Substitutions in a nanobody against a glutathione S-transferase family protein

The target is a glutathione S-transferase family protein from Alphaproteobacteria, with this sequence: MALELYHHPQSTCSQKVRICLAEKRIPWVGRVVDIARRENLSPEYLAINPNGVVPALLHDGRAVIESAVMCQYLDELHPRAPRLTPADAVARAAMRAWLCFIDEVPSMAVRVASFQGVFLPHFQAMSQREYDDFVSANILRKIFFRRMGRGGFNQDEYDGAIEQLELTLERMERALAGHAWLVSDQFTIADICMAPLIVRMEDLGMAGRWADRAHVQSWYGRMRARPSFAEAFPEGARISRHKPGLPGGGEDRGPARAERGG

The starting nanobody, numbered sequentially along its chain, is: EVQLQESGGGLVQAGGSLRLSCAASGSIADALAVGWYRQAPGKQREVVAVIVALGFISYVDSVKGRFTISRDNAKNTVYLQMNSLKPEDTAVYYCNVITLGRGYRNEWGKGTLVTVSS

Predicted complex (target, then binder):
């Protein structure tokens, strides 16, 4: 019985599932989805994940979608590995509330920041017709890309995303004042799902935003010290100077290397 | 802070080639994006070619198949190979790098003039 993960190394949602797989010591086969060539929007991929996003988890050919759902599924399948879901029902509900918050608030906010700060030039190179076709093909992100346009988010929209990240950090700091992990003294799926967003914020140059947040700093130190963290962020999985060898950084992962003559 | 210096511009006949270089004063290995932009007289600066995360390498439609962007992280240099040049490619070409600091830093070179004669 095989687990296959359709993912991209730099996808924050893919990173959640890779951390979970490593924590549970689950063997898996990786299928890298070429986002730059729009493989995520191909008919073949949409048959697996109709949302046209990574990740997607196949278990014996049957798809599980949504990264937080995948983490919960993997924890349920492997009950003898370290438990990542609280046994106490109230703590378990608190974990699930964190998972909803993470998907709704910081996930959207880092997407705004990532596209505004890094990816916008890619879209500015498109003609308006190319951009409109791209937006039309995007099922899940259509409203996001219509709002961004080729010109990017306005200052109000960007500031709103930053406020949501500050809210996220403040909520984390408050929760971590009382216990080692986000829900309790138990490491849970809530910590797993938050970690890639904090990594992305660091990669976007935002580490100063938790300079006054000692509990977030300590939590992030504990996250980085876990063996699962190293496994989930292999070479090329981050977009910052903390991981030399990013795509386009002299690695053989990019399509346009000079040895092909053009 | 990274400083950028373009070179390789000049006068060339239509159909010719040029290779632009952009030397950075510091490491660009961790740059979030690198690119070439151009500004023709009386026009706004436009994207020519960019390398961004997730493996995106993009070209404006008018240069596709003729221009190639590349980077050499060991030499802290970004290149633009320009083949089959046309008079409409005449512009000042600017190197751009997006780096981390205390936030995003858009670093621009001073530009190098490319003139393509008919």
């Amino acid at each position: 019985m095989a687990l296959e993960l359709y993912h991209h190394p730099q996808s924050t949602c893919s990173q959640k599932v890779r951390i979970c797989l490593a924590e549970k010591r689950i063997p898996w086969v990786g299928r890298v989805v070429d986002i730059a060539r729009r493989e995520n929007l191909s008919p073949e991929y949409l048959a697996i994940n109709p949302n046209g996003v990574v990740p997607a988890l196949l278990h014996d050919g049957r798809a599980v979608i949504e990264s937080a759902v995948m983490c919960q599924y993997l924890d349920e399948l492997h009950p003898r590995a370290p438990r990542l879901t609280p046994a106490d029902a109230v703590a378990r509900a608190a974990m699930r509330a964190w998972l909803c918050f993470i998907d709704e608030v910081p996930s959207m906010a880092v997407r705004v920041a990532s596209f505004q700060g890094v990816f916008l030039p890619h879209f500015q190179a498109m003609s308006q017709r190319e951009y409109d076709d791209f937006v039309s093909a995007n099922i899940l992100r259509k409203i996001f890309f219509r709002r961004m346009g080729r010109g990017g988010f306005n200052q109000d929209e960007y500031d709103g995303a930053i406020e949501q990240l500050e809210l996220t950090l403040e909520r984390m700091e408050r929760a971590l004042a009382g216990h080692a992990w986000l829900v309790s003294d138990q490491f849970t799926i809530a910590d797993i799902c938050m970690a890639p967003l904090i990594v992305r914020m660091e990669d976007l140059g935002m580490a100063g935003r938790w300079a006054d947040r000692a509990h977030v700093q300590s939590w992030y130190g504990r996250m980085r010290a876990r063996p699962s963290f190293a496994e989930a962020f292999p070479e090329g999985a981050r977009i910052s100077r903390h991981k030399p060898g990013l795509p386009g950084g002299g690695e053989d992962r990019g399509p346009a290397r000079a040895e092909r003559g053009g | 802070e990274v400083q950028l210096q373009e070179s390789g511009g000049g006068l060339v006949q239509a159909g010719g080639s040029l290779r632009l270089s952009c030397a950075a004063s510091g490491s660009i290995a961790d740059a979030l994006a690198v690119g070439w932009y151009r500004q023709a007289p009386g026009k706004q600066r436009e994207v020519v070619a960019v390398i961004v995360a997730l493996g995106f390498i993009s070209y404006v439609d008018s240069v596709k198949g003729r221009f190639t962007i590349s980077r050499d992280n060991a030499k802290n240099t970004v290149y633009l190979q320009m083949n089959s040049l046309k008079p409409e490619d005449t512009a000042v070409y600017y190197c751009n790098v997006i780096t981390l600091g205390r936030g995003y830093r858009n670093e621009w070179g001073k530009g190098t003039l490319v003139t393509v004669s008919s």

All structures and effects on binding described here are computed, and none has been measured.

What does I98Y, in the nanobody's CDR3, do to the starting design? The variant is expected to be a much weaker binder. I98 only grazes the target's G117, and with tyrosine there the complex has no reliable pose. The larger ring may not fit where the two proteins meet. The starting design remains the baseline.

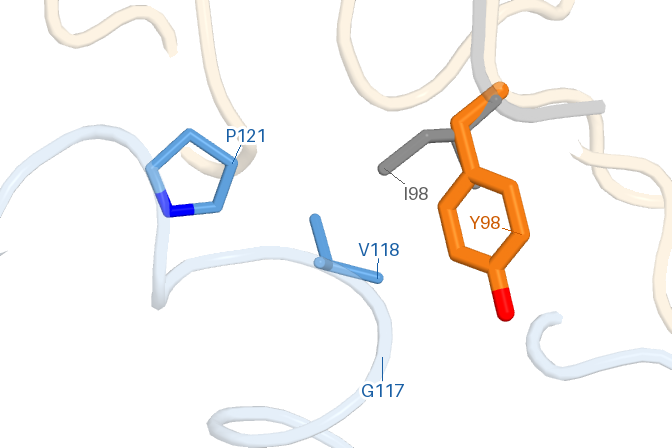
I98Y is overlaid on the earlier pose near target G117, V118 and P121, with the old side chain gray, the new one orange and target residues blue. Here and below, any dashes link polar atoms that lie close in one sampled model; the description keeps to bonds found in a majority of the models.

How does A33T in CDR1 fare? It is predicted to destabilize the complex greatly and is not kept. A33 makes only light contact with the target's V118, yet threonine leaves the nanobody without a dependable placement. A lightly touching residue can still occupy a tight space, and the branched side chain may exceed it.

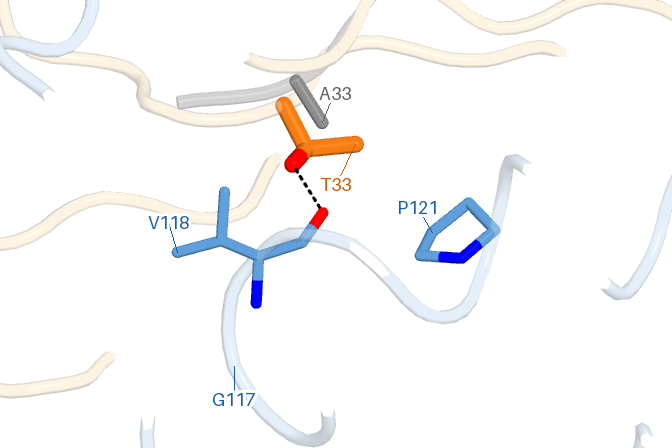
A33T is shown with target G117, V118 and P121.

What happens when Y104F removes a hydroxyl from CDR3? The nanobody is predicted to bind more weakly, so tyrosine stays. Y104 rests against the target's G117, while phenylalanine reaches V118 and L204 as well. This wider packing does not explain the loss. The hydroxyl is the only chemical difference, which suggests that a polar tip suits this position.

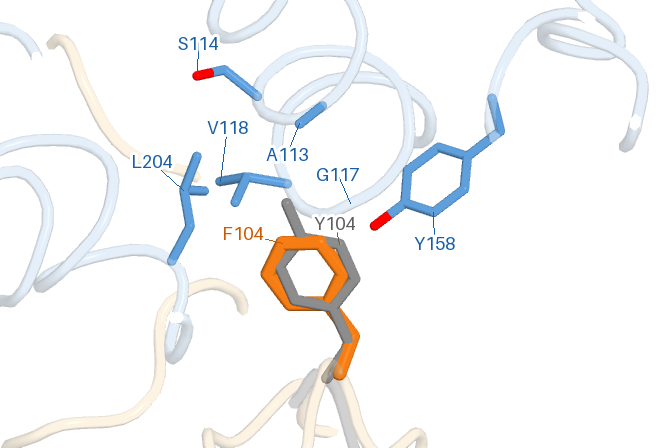
Y104F is shown with target A113, S114, G117, V118, Y158 and L204.

What is the effect of V52W in CDR2? A much weaker binder is expected, and the baseline is unchanged. V52 packs against the target's F119, a compact hydrophobic group against an aromatic ring. With tryptophan, no convincing pose emerges. Both side chains are hydrophobic, so size is the likely difficulty.

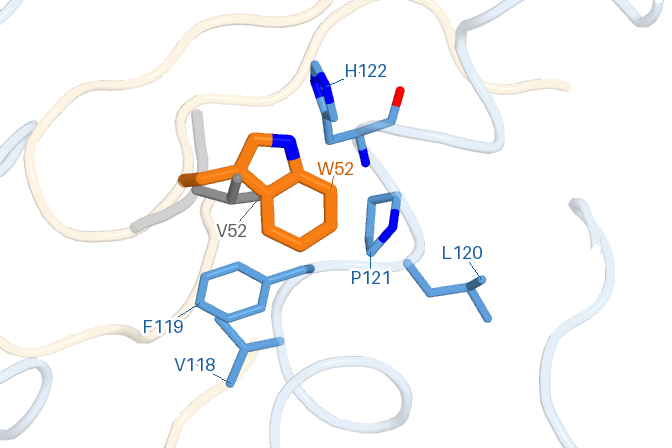
V52W is overlaid on the earlier pose beside target V118, F119, L120, P121 and H122.

How does the complex respond to L32D in CDR1? The substitution is predicted to destabilize it severely and is dropped. L32 lies against the target's V118, I239 and S240, a largely nonpolar patch, and the aspartate variant cannot be placed with confidence. Aspartate probably gives up hydrophobic packing while bringing a charge to a site poorly suited to it.

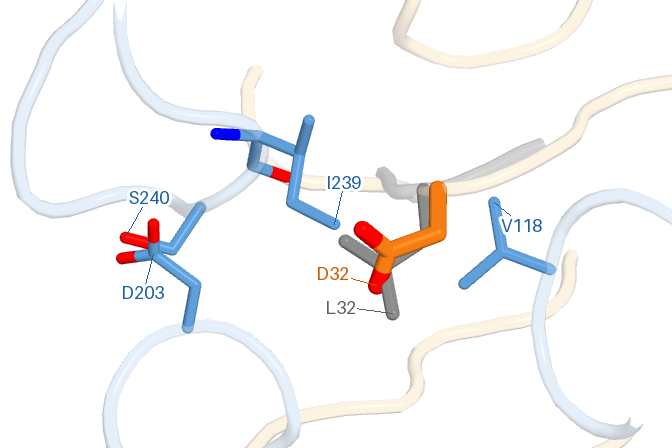
L32D is overlaid on the earlier pose among target V118, D203, I239 and S240.

What does A33K, a different substitution at that CDR1 alanine, bring? This variant is predicted to bind far more weakly, and alanine stays. The light touch on the target's V118 again gives way to an uncertain pose. Threonine and lysine differ in shape and charge, but both are larger and more polar than alanine, so the site seems to prefer something small and nonpolar.

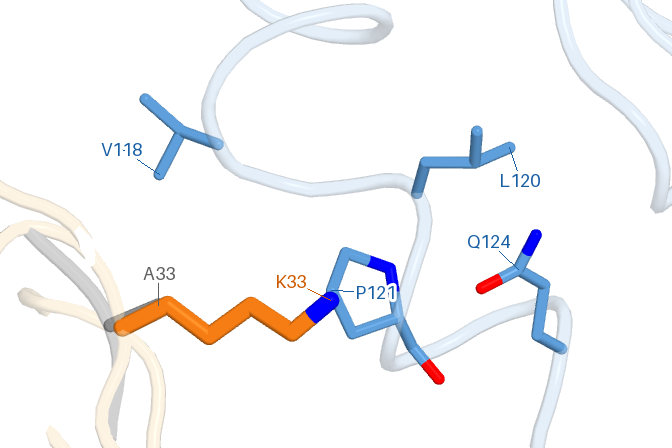
A33K is overlaid on the earlier pose near target V118, L120, P121 and Q124.

What follows from G55A in CDR2? The variant is expected to be a stronger binder and becomes the baseline. G55 brushes the target's A36, whereas alanine has no consistent contact of its own. Instead, the pose shifts. The nanobody's V52 gains packing on the target's P121, and the backbone hydrogen bond to the target's Q10 passes from L54 to A53. Nanobody L54 leaves the target's H8 for I239, which nanobody L32 no longer touches. Alanine restricts the backbone more than glycine does, so the benefit may come from how the loop sits.

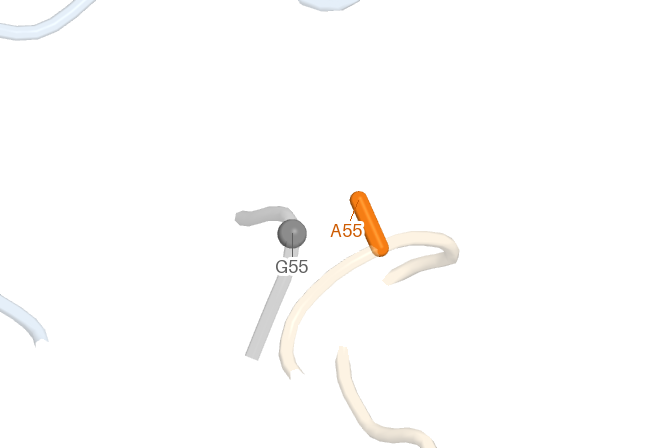
G55A is shown with the old binder overlaid on the new pose, and no target residue is near enough to be drawn.

With A55 in place, how does L100A in CDR3 compare? It is predicted to stabilize the complex and joins the baseline. Leucine packs on the target's L204, while alanine only skims D203, L204 and G205. The reduced contact does not by itself explain a gain. Possibly leucine's nonpolar bulk is awkward beside the acidic D203 and the nearby backbone.

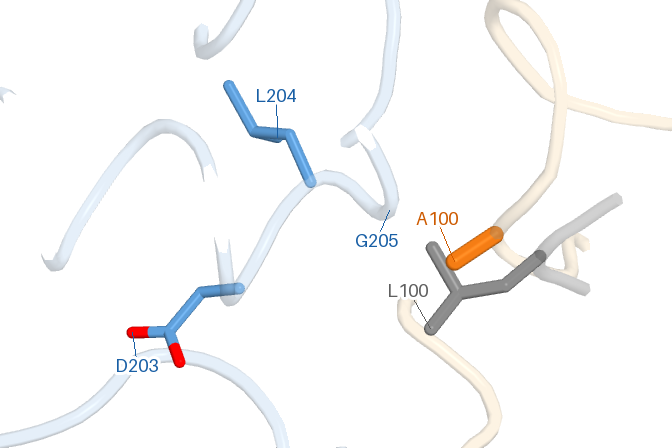
L100A is shown with target D203, L204 and G205.

What comes of F56W in CDR2? The new design is predicted to bind more tightly, and W56 is carried forward with A55 and A100. Phenylalanine packs against the target's A36 and H122. Tryptophan keeps these contacts, extends to I35 and F119, and forms a hydrogen bond with the target's Q10. Its broad ring and its ability to donate a hydrogen bond appear to suit a site that mixes nonpolar surface with a polar partner.

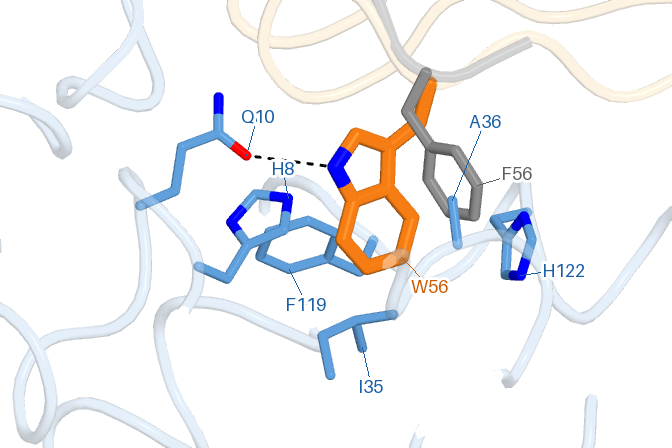
F56W is shown with target H8, Q10, I35, A36, F119 and H122.

Where does S58Q, also in CDR2, leave the design? It is expected to be a weaker binder than the baseline, which keeps serine. S58 forms a hydrogen bond with the target's H122. Glutamine lies against H122 and A125 but lacks that bond. The longer side chain probably carries its polar group past the useful position, and the added packing does not seem to compensate.

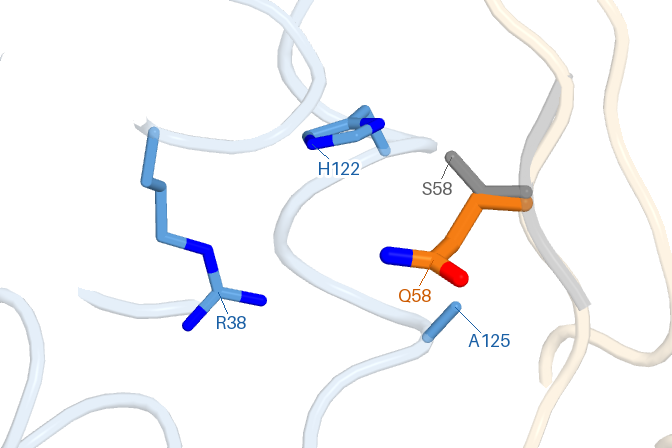
S58Q is shown with target R38, H122 and A125.

What is the result of A53L in CDR2? A large destabilization of the complex is predicted, and the substitution is set aside. A53 nestles against the target's F119 and I239 while its backbone bonds to Q10. Leucine yields no trustworthy pose. Although the neighbors it would pack against are hydrophobic, they may leave room for little more than a methyl group.

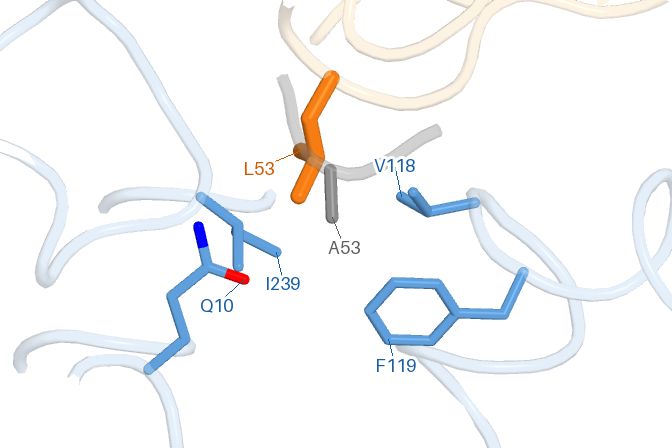
A53L is shown with target Q10, V118, F119 and I239.

How does W56V compare with the baseline? The valine variant is predicted to bind more weakly, so tryptophan is retained. Valine loses the hydrogen bond to the target's Q10 and the packing on I35 and F119, and it scarcely reaches A36 and H122. The pose also moves, costing nanobody D30 its contact with the target's R241, V52 its contact with F119, and Y104 a hydrogen bond to the backbone of A113. Tryptophan outperforms both phenylalanine and valine, suggesting that it helps hold the wider interface in position.

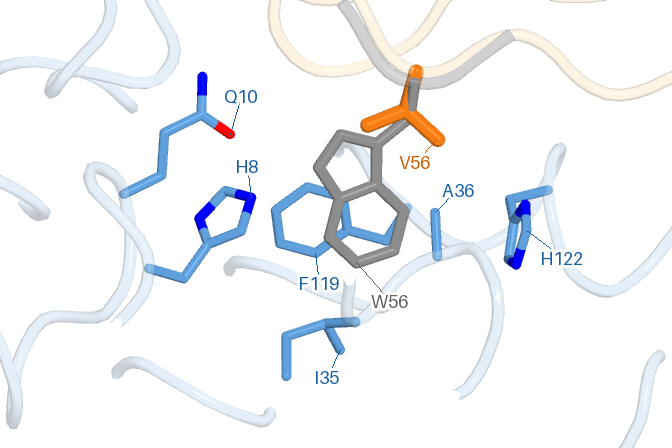
W56V is shown with target H8, Q10, I35, A36, F119 and H122.

What does A100N do in CDR3? Predicted binding is essentially unchanged, and the baseline keeps alanine. In place of alanine's faint contacts, asparagine forms hydrogen bonds with the target's S240 and the backbone of D203. The backbones of nanobody D30 and G103 also gain hydrogen bonds, to the target's S240 and the backbone of G205 respectively. These may only repay the cost of taking polar groups out of water. Since asparagine is tolerated, leucine's drawback may lie in its shape or nonpolar character as much as its size.

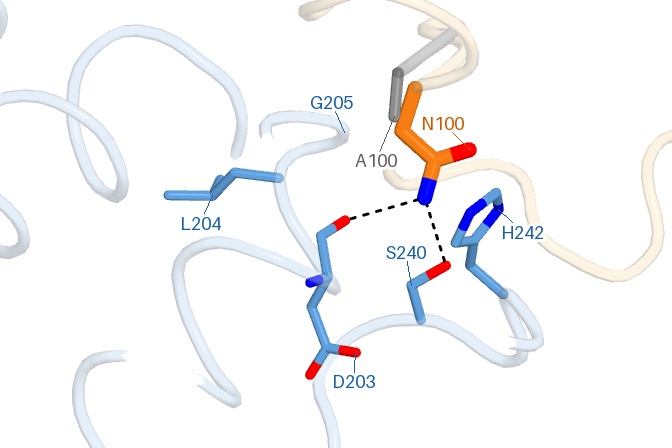
A100N is shown with target D203, L204, G205, S240 and H242.

And what about A53S in CDR2? This design is expected to be a far weaker binder and is not adopted. Serine keeps the backbone hydrogen bond to the target's Q10 and adds a side-chain bond to it, but loses alanine's packing on F119 and I239. As the pose shifts, nanobody D30 loses contact with the target's R241, V52 with V118, and W56 with F119. Taken with the leucine result, this suggests that position 53 needs to be both small and nonpolar.

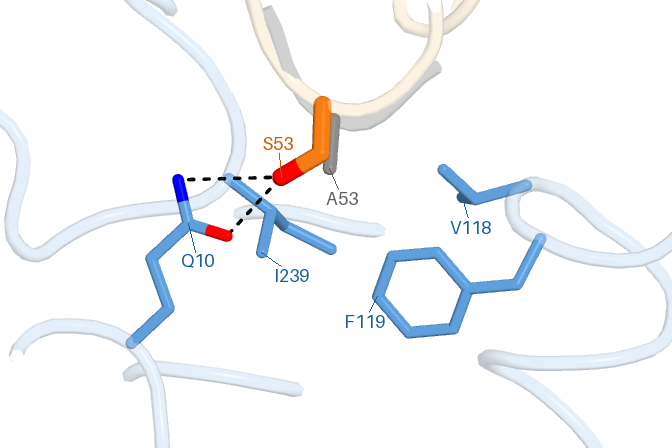
A53S is shown with target Q10, V118, F119 and I239.

How does D30G in CDR1 affect the complex? Its predicted stability stays about the same, and the baseline stands. D30 lies against the target's R241 and H242, whereas glycine only brushes S240 and R241. An aspartate beside an arginine might look important, but it forms no salt bridge in the modelled complex and appears to contribute little.

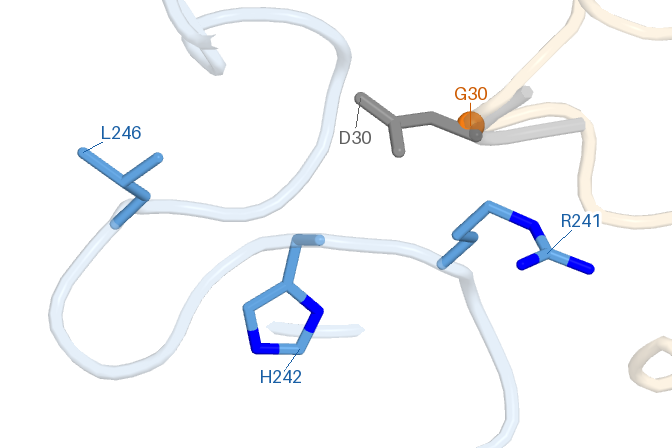
D30G is shown with target R241, H242 and L246.

What does D30T do at the same position? The variant is expected to bind about as tightly as the baseline, so aspartate remains. Threonine replaces the packing on the target's R241 and H242 with glancing contacts to these residues and S240, and the pose shifts. With glycine and threonine both tolerated, neither the charge nor the exact shape seems to matter much here.

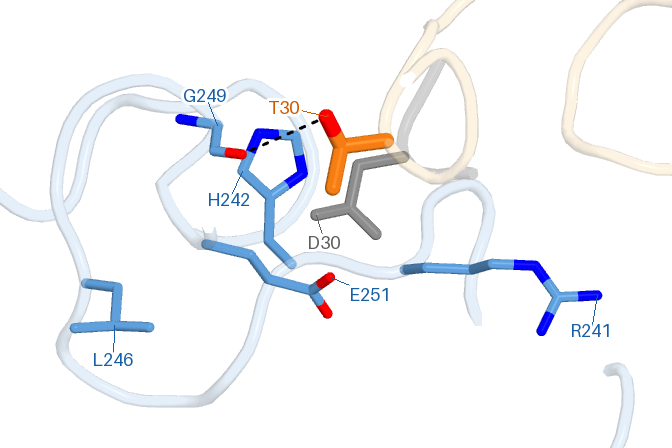
D30T is shown with target R241, H242, L246, G249 and E251.

The best design overall combines G55A, F56W and L100A. It is predicted to bind much more tightly than the starting nanobody, and its interface is modelled with confidence. Its sequence is: EVQLQESGGGLVQAGGSLRLSCAASGSIADALAVGWYRQAPGKQREVVAVIVALAWISYVDSVKGRFTISRDNAKNTVYLQMNSLKPEDTAVYYCNVITAGRGYRNEWGKGTLVTVSS

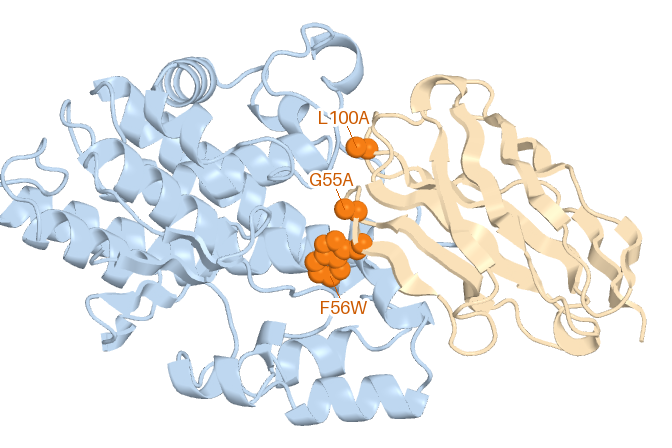
The whole final complex is shown with the target pale blue, the binder pale orange and the side chains that differ from the start as orange spheres.

The predictions favor a binder whose CDR2 fits closely against the target's helical stretch from V118 to H122 and the neighboring loop residues Q10, I35, A36 and I239. In the nanobody, that means a compact hydrophobic residue at 52 and alanine at 53, with its backbone bonded to Q10. Tryptophan at 56 supplies broad packing and a further bond to Q10, while a short serine at 58 bonds to H122. Alanine is preferred to glycine at 55, apparently for an indirect effect on the loop.

Outside CDR2, the predictions favor nanobody L32 and the small A33 near the target's V118, and isoleucine over tyrosine at 98. They also favor tyrosine at 104, which in the final complex packs on the target's G117, Y158 and L204 and bonds to the backbone of A113. Position 100 does better with alanine than leucine and also accepts asparagine, while position 30 tolerates each residue tried. The changes to avoid are extra bulk at 33, 52, 53 and 98, an acidic group at 32, a polar group at 53, a small side chain at 56, a longer one at 58 and loss of the hydroxyl at 104. Added hydrogen bonds appear useful to this target only when the close nonpolar fit is preserved.